Target, an SRPBCC family protein from Roseobacteraceae: MTKTSASVSFATHIDAPLDAVRAAVHDPAWSNWIPFLKSDTCHGDTAGSARVCVMAHPDPQLDGYELRETIVENDRDTGRFGYAIKNPPFPVENLGGVVTTEQTDNGVLAIWTAHFDADPAVLEEIRPMMVQSYHAAFQGLESHANKA

Starting antibody Fv, with heavy and light chains each numbered sequentially: VH: DVQLQESGPSLVKPSQTLSLTCSVTGDFNFMNRWSWIRKFPGNRLEYMGFVFFNGKTGYNPSLKSRISITRDTSKNQYYLDLNSVTTEDTATYYCANGVLEYWGQGTLVTVSA VL: DIVLTQSPATLSVTPGNSVSLSCRASQSVKNYFHWYQQKSHESPRLLIKYATELDSGIPSRFSGSGSGTDFTLSINSVETEDFGMYFCQQFLSPLWTFGGGTKLEIK

Predicted complex (target, then binder):
Amino acid sequence: MTKTSASVSFATHIDAPLDAVRAAVHDPAWSNWIPFLKSDTCHGDTAGSARVCVMAHPDPQLDGYELRETIVENDRDTGRFGYAIKNPPFPVENLGGVVTTEQTDNGVLAIWTAHFDADPAVLEEIRPMMVQSYHAAFQGLESHANKA
Amino acid sequence: DVQLQESGPSLVKPSQTLSLTCSVTGDFNFMNRWSWIRKFPGNRLEYMGFVFFNGKTGYNPSLKSRISITRDTSKNQYYLDLNSVTTEDTATYYCANGVLEYWGQGTLVTVSA
Amino acid sequence: DIVLTQSPATLSVTPGNSVSLSCRASQSVKNYFHWYQQKSHESPRLLIKYATELDSGIPSRFSGSGSGTDFTLSINSVETEDFGMYFCQQFLSPLWTFGGGTKLEIK
């Protein structure tokens, strides 16, 4: 079995002010806008800080999974928030992600990119699930950013 | 909305392997569970087992040595294999997802010589 | 294994009357508990989720109550389309289980 470097990306335009979108993204308490997180505990908001995000799920065997993370970068001026997950919920290694936001003529372009090492078969199994989760998260971000 | 459809043979001989396919269409929740359930003559339901989105499985202990549940995410399909069947495995087989809010139509499988 | 015991096994009722179906768990399942209806030649249909929540599209004459170990499905003013099998299900433990069913039939 040979694991190779892989990435999965989802991009969408968010119809909300850039400042409001970035206020939400660059606050590590992402349970405020991600619908499948029920809580988080953040130990700072800078590179090296720990974050624990607790998943919400209708199935009690899947509810309460603790994503244990390290913030890798949090740069609101460039619109980059990066994280690494110590305990991936998939059979992958070195799982991390970056969310970027940028003002365009069509609204705020938000891109969520995950990177990890995986077997090609594992990648194809999890890709649609990751894309769906990022889509759902960005829908929550848009809703949250418009409440201000 | 999720739609599930079971397919496979309606008649299997004793000692053979029963193999069924569940085909899934429509929107479904990520991080999900895919289950097989069967209904015996006499209306008794039995939860057979599941596969999670991450490939982990769990099986009813009464079936553990005979059952395998697998999936092919590129085809949106998941599979039941039940080996060494007997006439007592005659039942209607259902696939379902999530916390069993969506069920397939069911497929009757008869085990007979 | 968490055993679910449904009673009665058969319940005969004249349309228009109200009934209650019982399901008892051998240990607490909290509210991780569903009620299903299954008519002849159909798949199970979710009626009540999490013990008390009416599923979308289910008539308001159905209701669920209870938590922990004792659960009740109530049908106010039974209609002819309500006849069939009713099953309870727990999904707290990893091995999900069903009750033996209650057959609701015309008196």

The site on the target comprised loop residues H57 to L62, P89 and F90, and helical residues E125, P128, M129, Q132 and S133. In the starting design, which was the first reference, light-chain loops and heavy R33 and V99 gathered around target P58 to Q61, while heavy F30, F52 and F53 met the hydrophobic target residues M129, L62 and F90. All structures and effects came from comparing computed interfaces, and none was measured.

## Mutant 1

Light F91L, in CDR-L3, gave a predicted gain in binding over the reference. The leucine kept the phenylalanine's contact with target P60 and added a backbone hydrogen bond to target Q61. Heavy F30 also reached target P128, and heavy M31 reached target M129. The smaller side chain may have let the backbone settle closer while still covering the proline. This mutant became the reference.

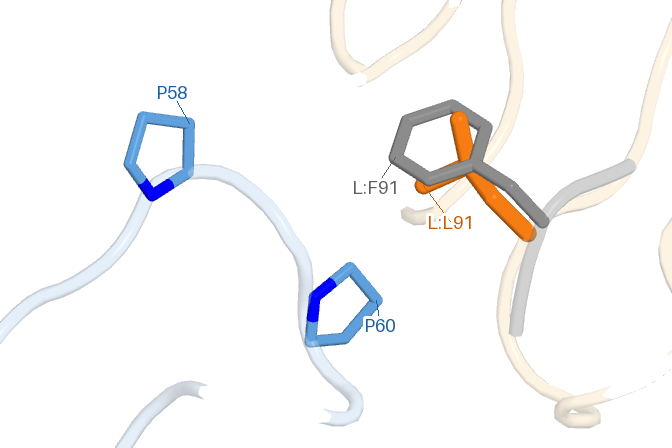
Light F91L beside target P58 and P60, with the old side chain gray, the new one orange and the target residues blue. In every panel, a dashed line is a polar contact in that particular model; the description keeps to bonds found in a majority of the models.

## Mutant 2

With heavy F30M, heavy F53H and light S93N, the binder was predicted to hold the target far less tightly than the reference. Heavy M30 retained target M129 but lost the contact with target P128 and the backbone hydrogen bond to target Q132. Heavy F53 had lain against target L62, F90 and M129, whereas the more polar histidine only grazed L62 and F90. Light residue 93 remained marginal to target Q61. Reduced hydrophobic coverage was a likely cause.

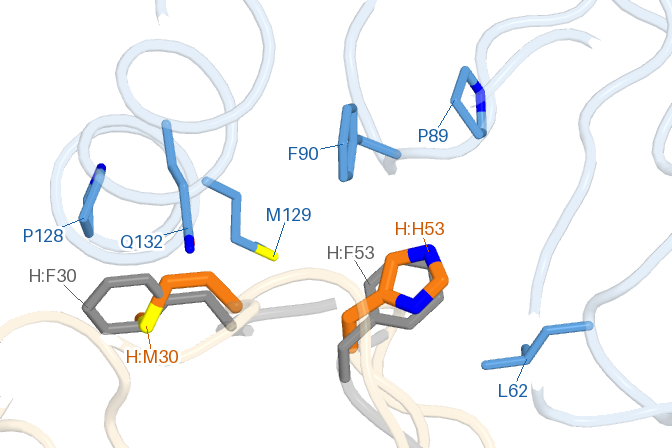
Heavy F30M and F53H with target L62, P89, F90, P128, M129 and Q132.

## Mutant 3

The binder bearing heavy N29F, light F33L and light L91F adhered less well than the reference in the model. Heavy F29 rested against target H57 and P58, where the asparagine had only brushed H57 and Q132. Light residue 33 made no steady contact in either form. Restoring light F91 removed the backbone hydrogen bond to target Q61, and light P94 lost that residue too. Heavy F30 and M31 shifted from target P128 and M129 toward Y65, P89 and F90. The reversal agreed with mutant 1, although the other replacements may have contributed.

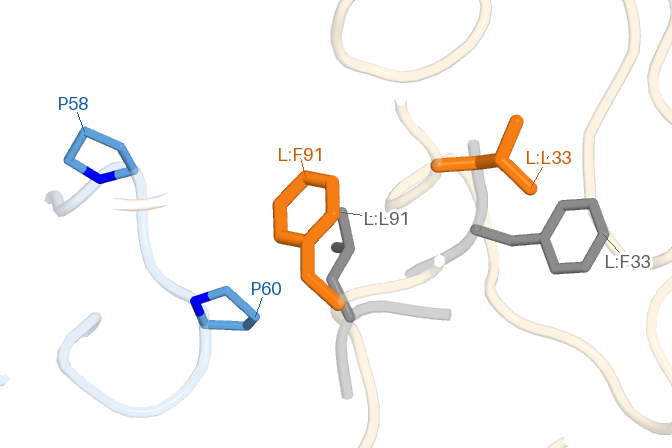
Light L91F and F33L with target P58 and P60.

## Mutant 4

The combination of heavy N29D, heavy F52G and light P94R was expected to lose much of the reference's affinity. The model could not place it reliably, so its new contacts were unknown. Glycine removed the CDR-H2 ring that had covered target L62, arginine displaced a rigid proline next to target Q61, and aspartate added a charge near target H57 and Q132. Any of these could have been responsible.

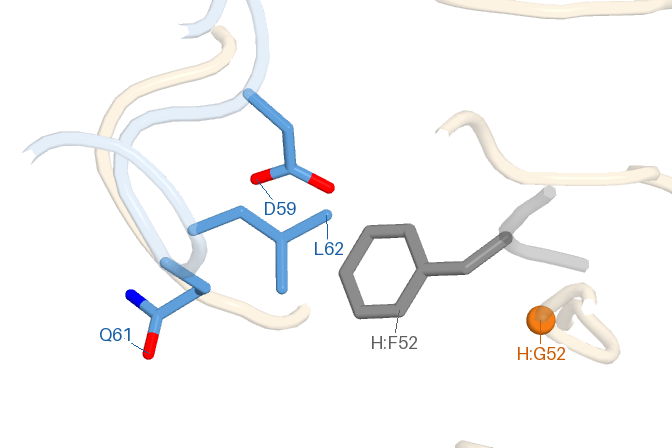
Heavy F52G with target D59, Q61 and L62.

## Mutant 5

Following heavy N29D, F30Y and V99Y, the modelled complex was far less stable than the reference, and its geometry was uncertain. Heavy F30 had lain against target P128 and M129, and heavy V99, in CDR-H3, against target P58 and D59. A hydroxyl at the former position or a bulky ring at the latter may have fitted poorly, but neither was separated from the aspartate.

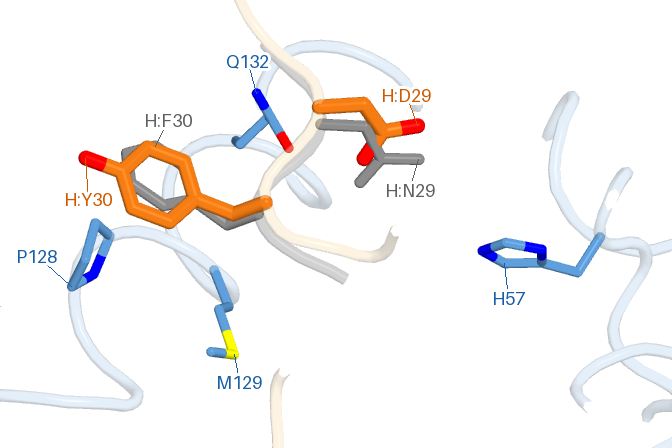
Heavy F30Y and N29D, laid onto the reference pose, with target H57, P128, M129 and Q132.

## Mutant 6

Versus the reference, the mutant with heavy M31T, heavy F53I and light W96Q was predicted to bind far worse. No dependable binding arrangement emerged. Heavy M31 and F53 had shared target F90 and M129, while light W96 had contacted target D59 and hydrogen-bonded to Q61. Each replacement shortened or shrank a contacting side chain, which probably left too little nonpolar surface.

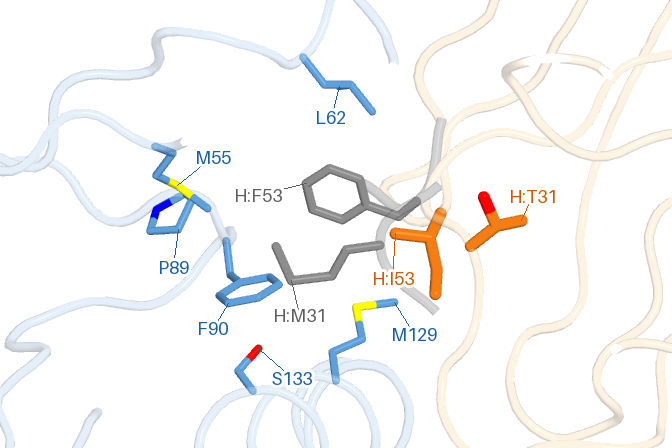
Heavy F53I and M31T, laid onto the reference pose, with target M55, L62, P89, F90, M129 and S133.

## Mutant 7

For heavy F28M, heavy F52N and light S93E together, the computed result was a large loss of binding relative to the reference. Heavy residue 28 kept its backbone hydrogen bond to target Q132, and light residue 93 still only skimmed target Q61. Heavy N52, however, scarcely reached target L62, and heavy F30 and M31 lost target P128 and M129, respectively. Placing a small polar amide opposite a leucine was a plausible, though not isolated, cause.

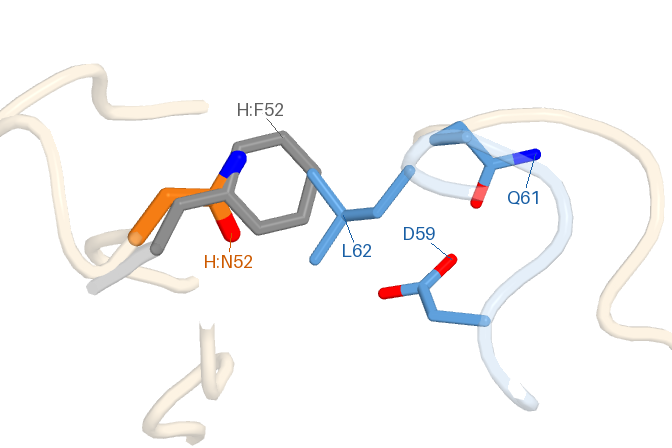
Heavy F52N with target D59, Q61 and L62.

## Mutant 8

Taken alone, heavy F28R was predicted to bind about as tightly as the reference. The backbone hydrogen bond to target Q132 gave way to contacts with target P128 and Q132. Heavy F30 moved from target P128 to P89 and F90, heavy M31 exchanged target M129 for Y65, and heavy F53 lost target F90. These gains and losses apparently cancelled, and the replacement was not carried forward.

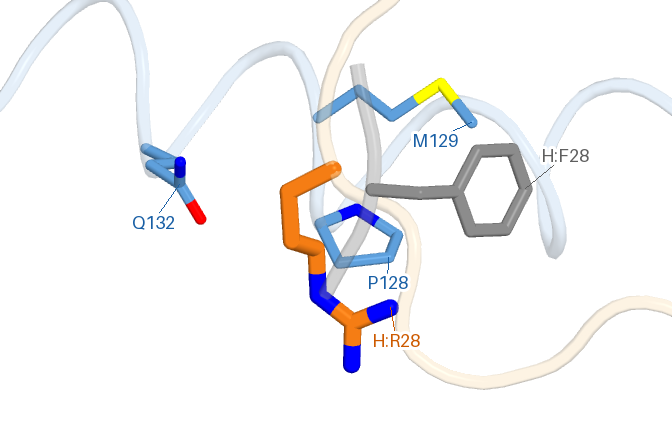
Heavy F28R with target P128, M129 and Q132, the reference binder being laid onto the new pose.

## Mutant 9

The binder bearing heavy F52W held the target less well than the reference in the prediction. Tryptophan kept target L62 and extended to D59 and Q61, so a broader contact did not help. The contacts left the loss unexplained, although the larger ring may have crowded polar target residues already engaged by heavy R33.

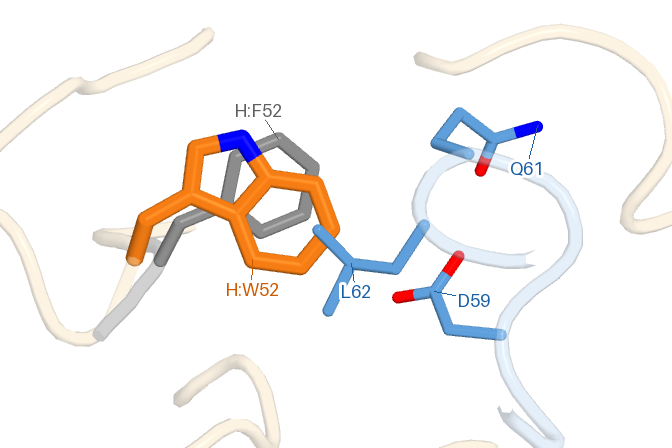
Heavy F52W with target D59, Q61 and L62.

## Mutant 10

Heavy F53I was expected to lower affinity sharply relative to the reference. The mutant could not be positioned with confidence, whereas phenylalanine had spanned target L62, F90 and M129. Because isoleucine is also hydrophobic, the patch seemed to require the reach or flat shape of the phenyl ring. This replacement could by itself have accounted for the loss in mutant 6.

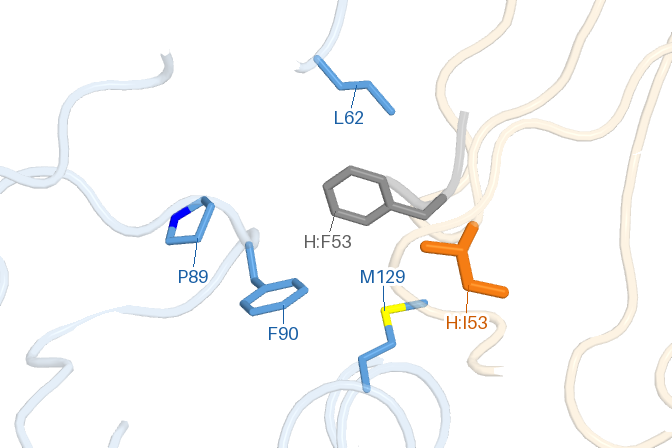
Heavy F53I, laid onto the reference pose, with target L62, P89, F90 and M129.

## Mutant 11

Following heavy M31F, heavy W34F and light L92E, the predicted complex was more stable than the reference. Heavy F31 preserved the methionine's backbone hydrogen bond to target H57 and its contacts with target F90 and M129. Light E92 kept the backbone hydrogen bond to target Q61, heavy residue 34 had no steady contact before or after, and heavy F30 gained packing against target Q132. A rigid ring may have filled the space beside target F90 better, but no single replacement could be credited. All three were carried forward in the new reference.

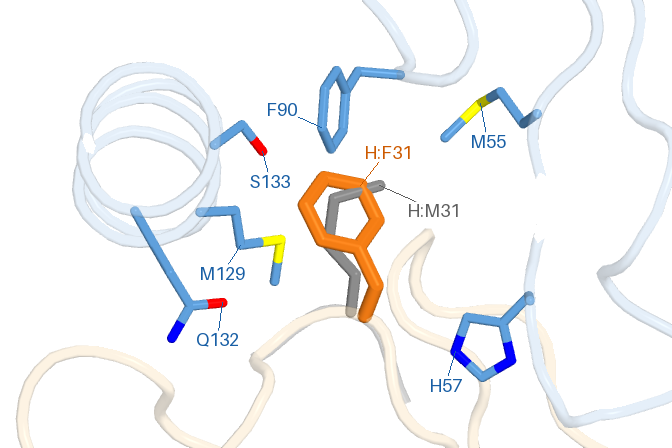
Heavy M31F with target M55, H57, F90, M129, Q132 and S133.

## Mutant 12

Versus the new reference, the mutant with heavy D27N, heavy F31L and light P94T bound far worse in the model. Heavy L31 kept target F90 and M129 and added P89, but lost the backbone hydrogen bond to target H57. Heavy F28 and F30 lost their backbone hydrogen bonds to target Q132, which heavy N27 only grazed, and F30 slid from target P128 toward F90, E125 and I126. Light T94 retained little of the proline's contact with target Q61. CDR-H1 appeared to have slipped, with new packing failing to offset the lost hydrogen bonds.

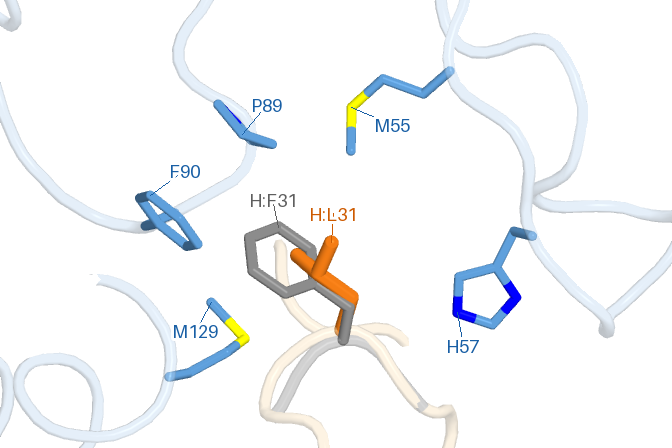
Heavy F31L with target M55, H57, P89, F90 and M129, the reference binder being laid onto the new pose.

## Mutant 13

Heavy N29Q gave a predicted loss of binding relative to the reference. Both amides made only glancing contact with target H57 and Q132. However, heavy F31 moved from target F90 and M129 to M55 and H57, and heavy N32 lost its hydrogen bond to target H57. The asparagine may therefore have supported the shape of CDR-H1, consistent with the losses in the mutants carrying phenylalanine or aspartate there.

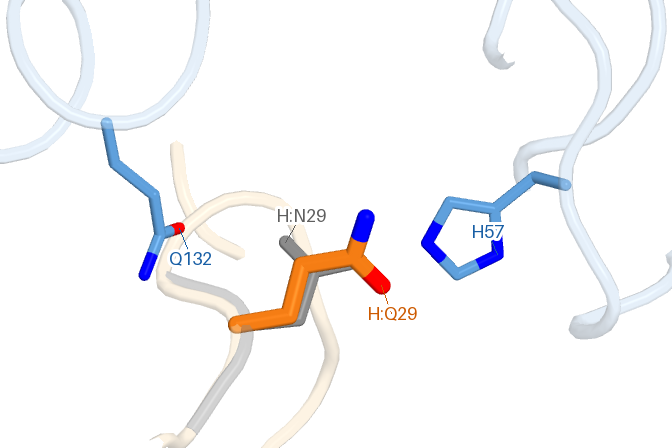
Heavy N29Q with target H57 and Q132.

## Mutant 14

With heavy N32G, heavy F52D and light P94S, the binder was predicted to hold the target far less tightly than the reference, and no reliable complex was obtained. Glycine removed the side chain at a position that had hydrogen-bonded to target H57, and serine displaced the proline beside target Q61. Aspartate put a negative charge by hydrophobic target L62 and near acidic D59. Each change was plausibly unfavorable, but their effects could not be separated.

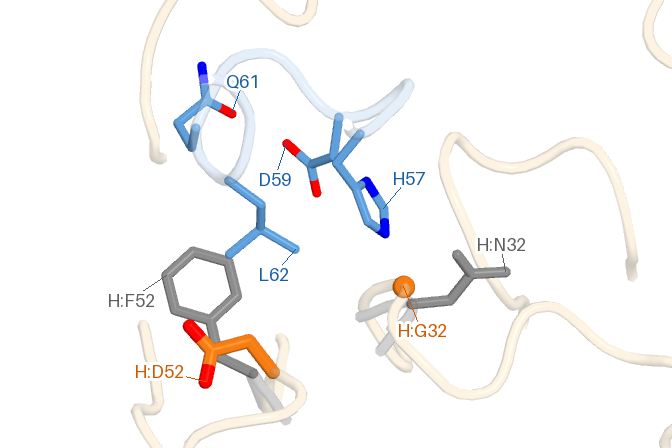
Heavy F52D and N32G, laid onto the reference pose, with target H57, D59, Q61 and L62.

## Final design and site preferences

Mutant 11 was the best design overall, carrying light F91L and L92E and heavy M31F and W34F. It was predicted to bind far better than the starting design, with a confidently modelled interface.

Final sequence: VH: DVQLQESGPSLVKPSQTLSLTCSVTGDFNFFNRFSWIRKFPGNRLEYMGFVFFNGKTGYNPSLKSRISITRDTSKNQYYLDLNSVTTEDTATYYCANGVLEYWGQGTLVTVSA VL: DIVLTQSPATLSVTPGNSVSLSCRASQSVKNYFHWYQQKSHESPRLLIKYATELDSGIPSRFSGSGSGTDFTLSINSVETEDFGMYFCQQLESPLWTFGGGTKLEIK

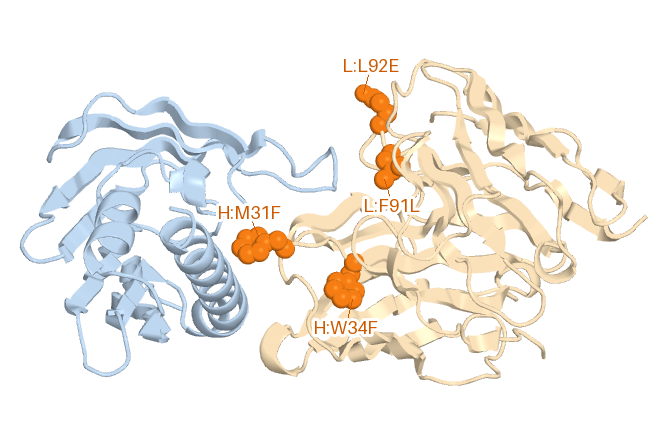
The final complex, with the target pale blue, the binder pale orange and side chains differing from the start shown as orange spheres.

The predictions favored phenylalanines at heavy 30, 31, 52 and 53 over the hydrophobic surface formed by target L62, P89, F90, P128 and M129. The evidence was most direct at heavy 52 and 53, where single replacements were unfavorable. Beside target P60, the smaller leucine was preferred at light 91.

Polar contacts framed this surface in the best model. Heavy R33 and R71 formed salt bridges with target D59 and E125, respectively. CDR-H1 hydrogen-bonded to target H57 and Q132, CDR-L3 to target Q61, and light Y50 to the backbone of target P58. Much of this bonding used the binder's backbone, which argued for preserving loop shape, including heavy N29 and, less certainly, light P94.

Heavy 28 tolerated arginine without benefit. The predictions disfavored tryptophan at heavy 52, isoleucine at heavy 53, glutamine at heavy 29 and, from combined mutants only, small or polar residues in place of the contacting rings. Added contacts alone did not ensure better predicted binding.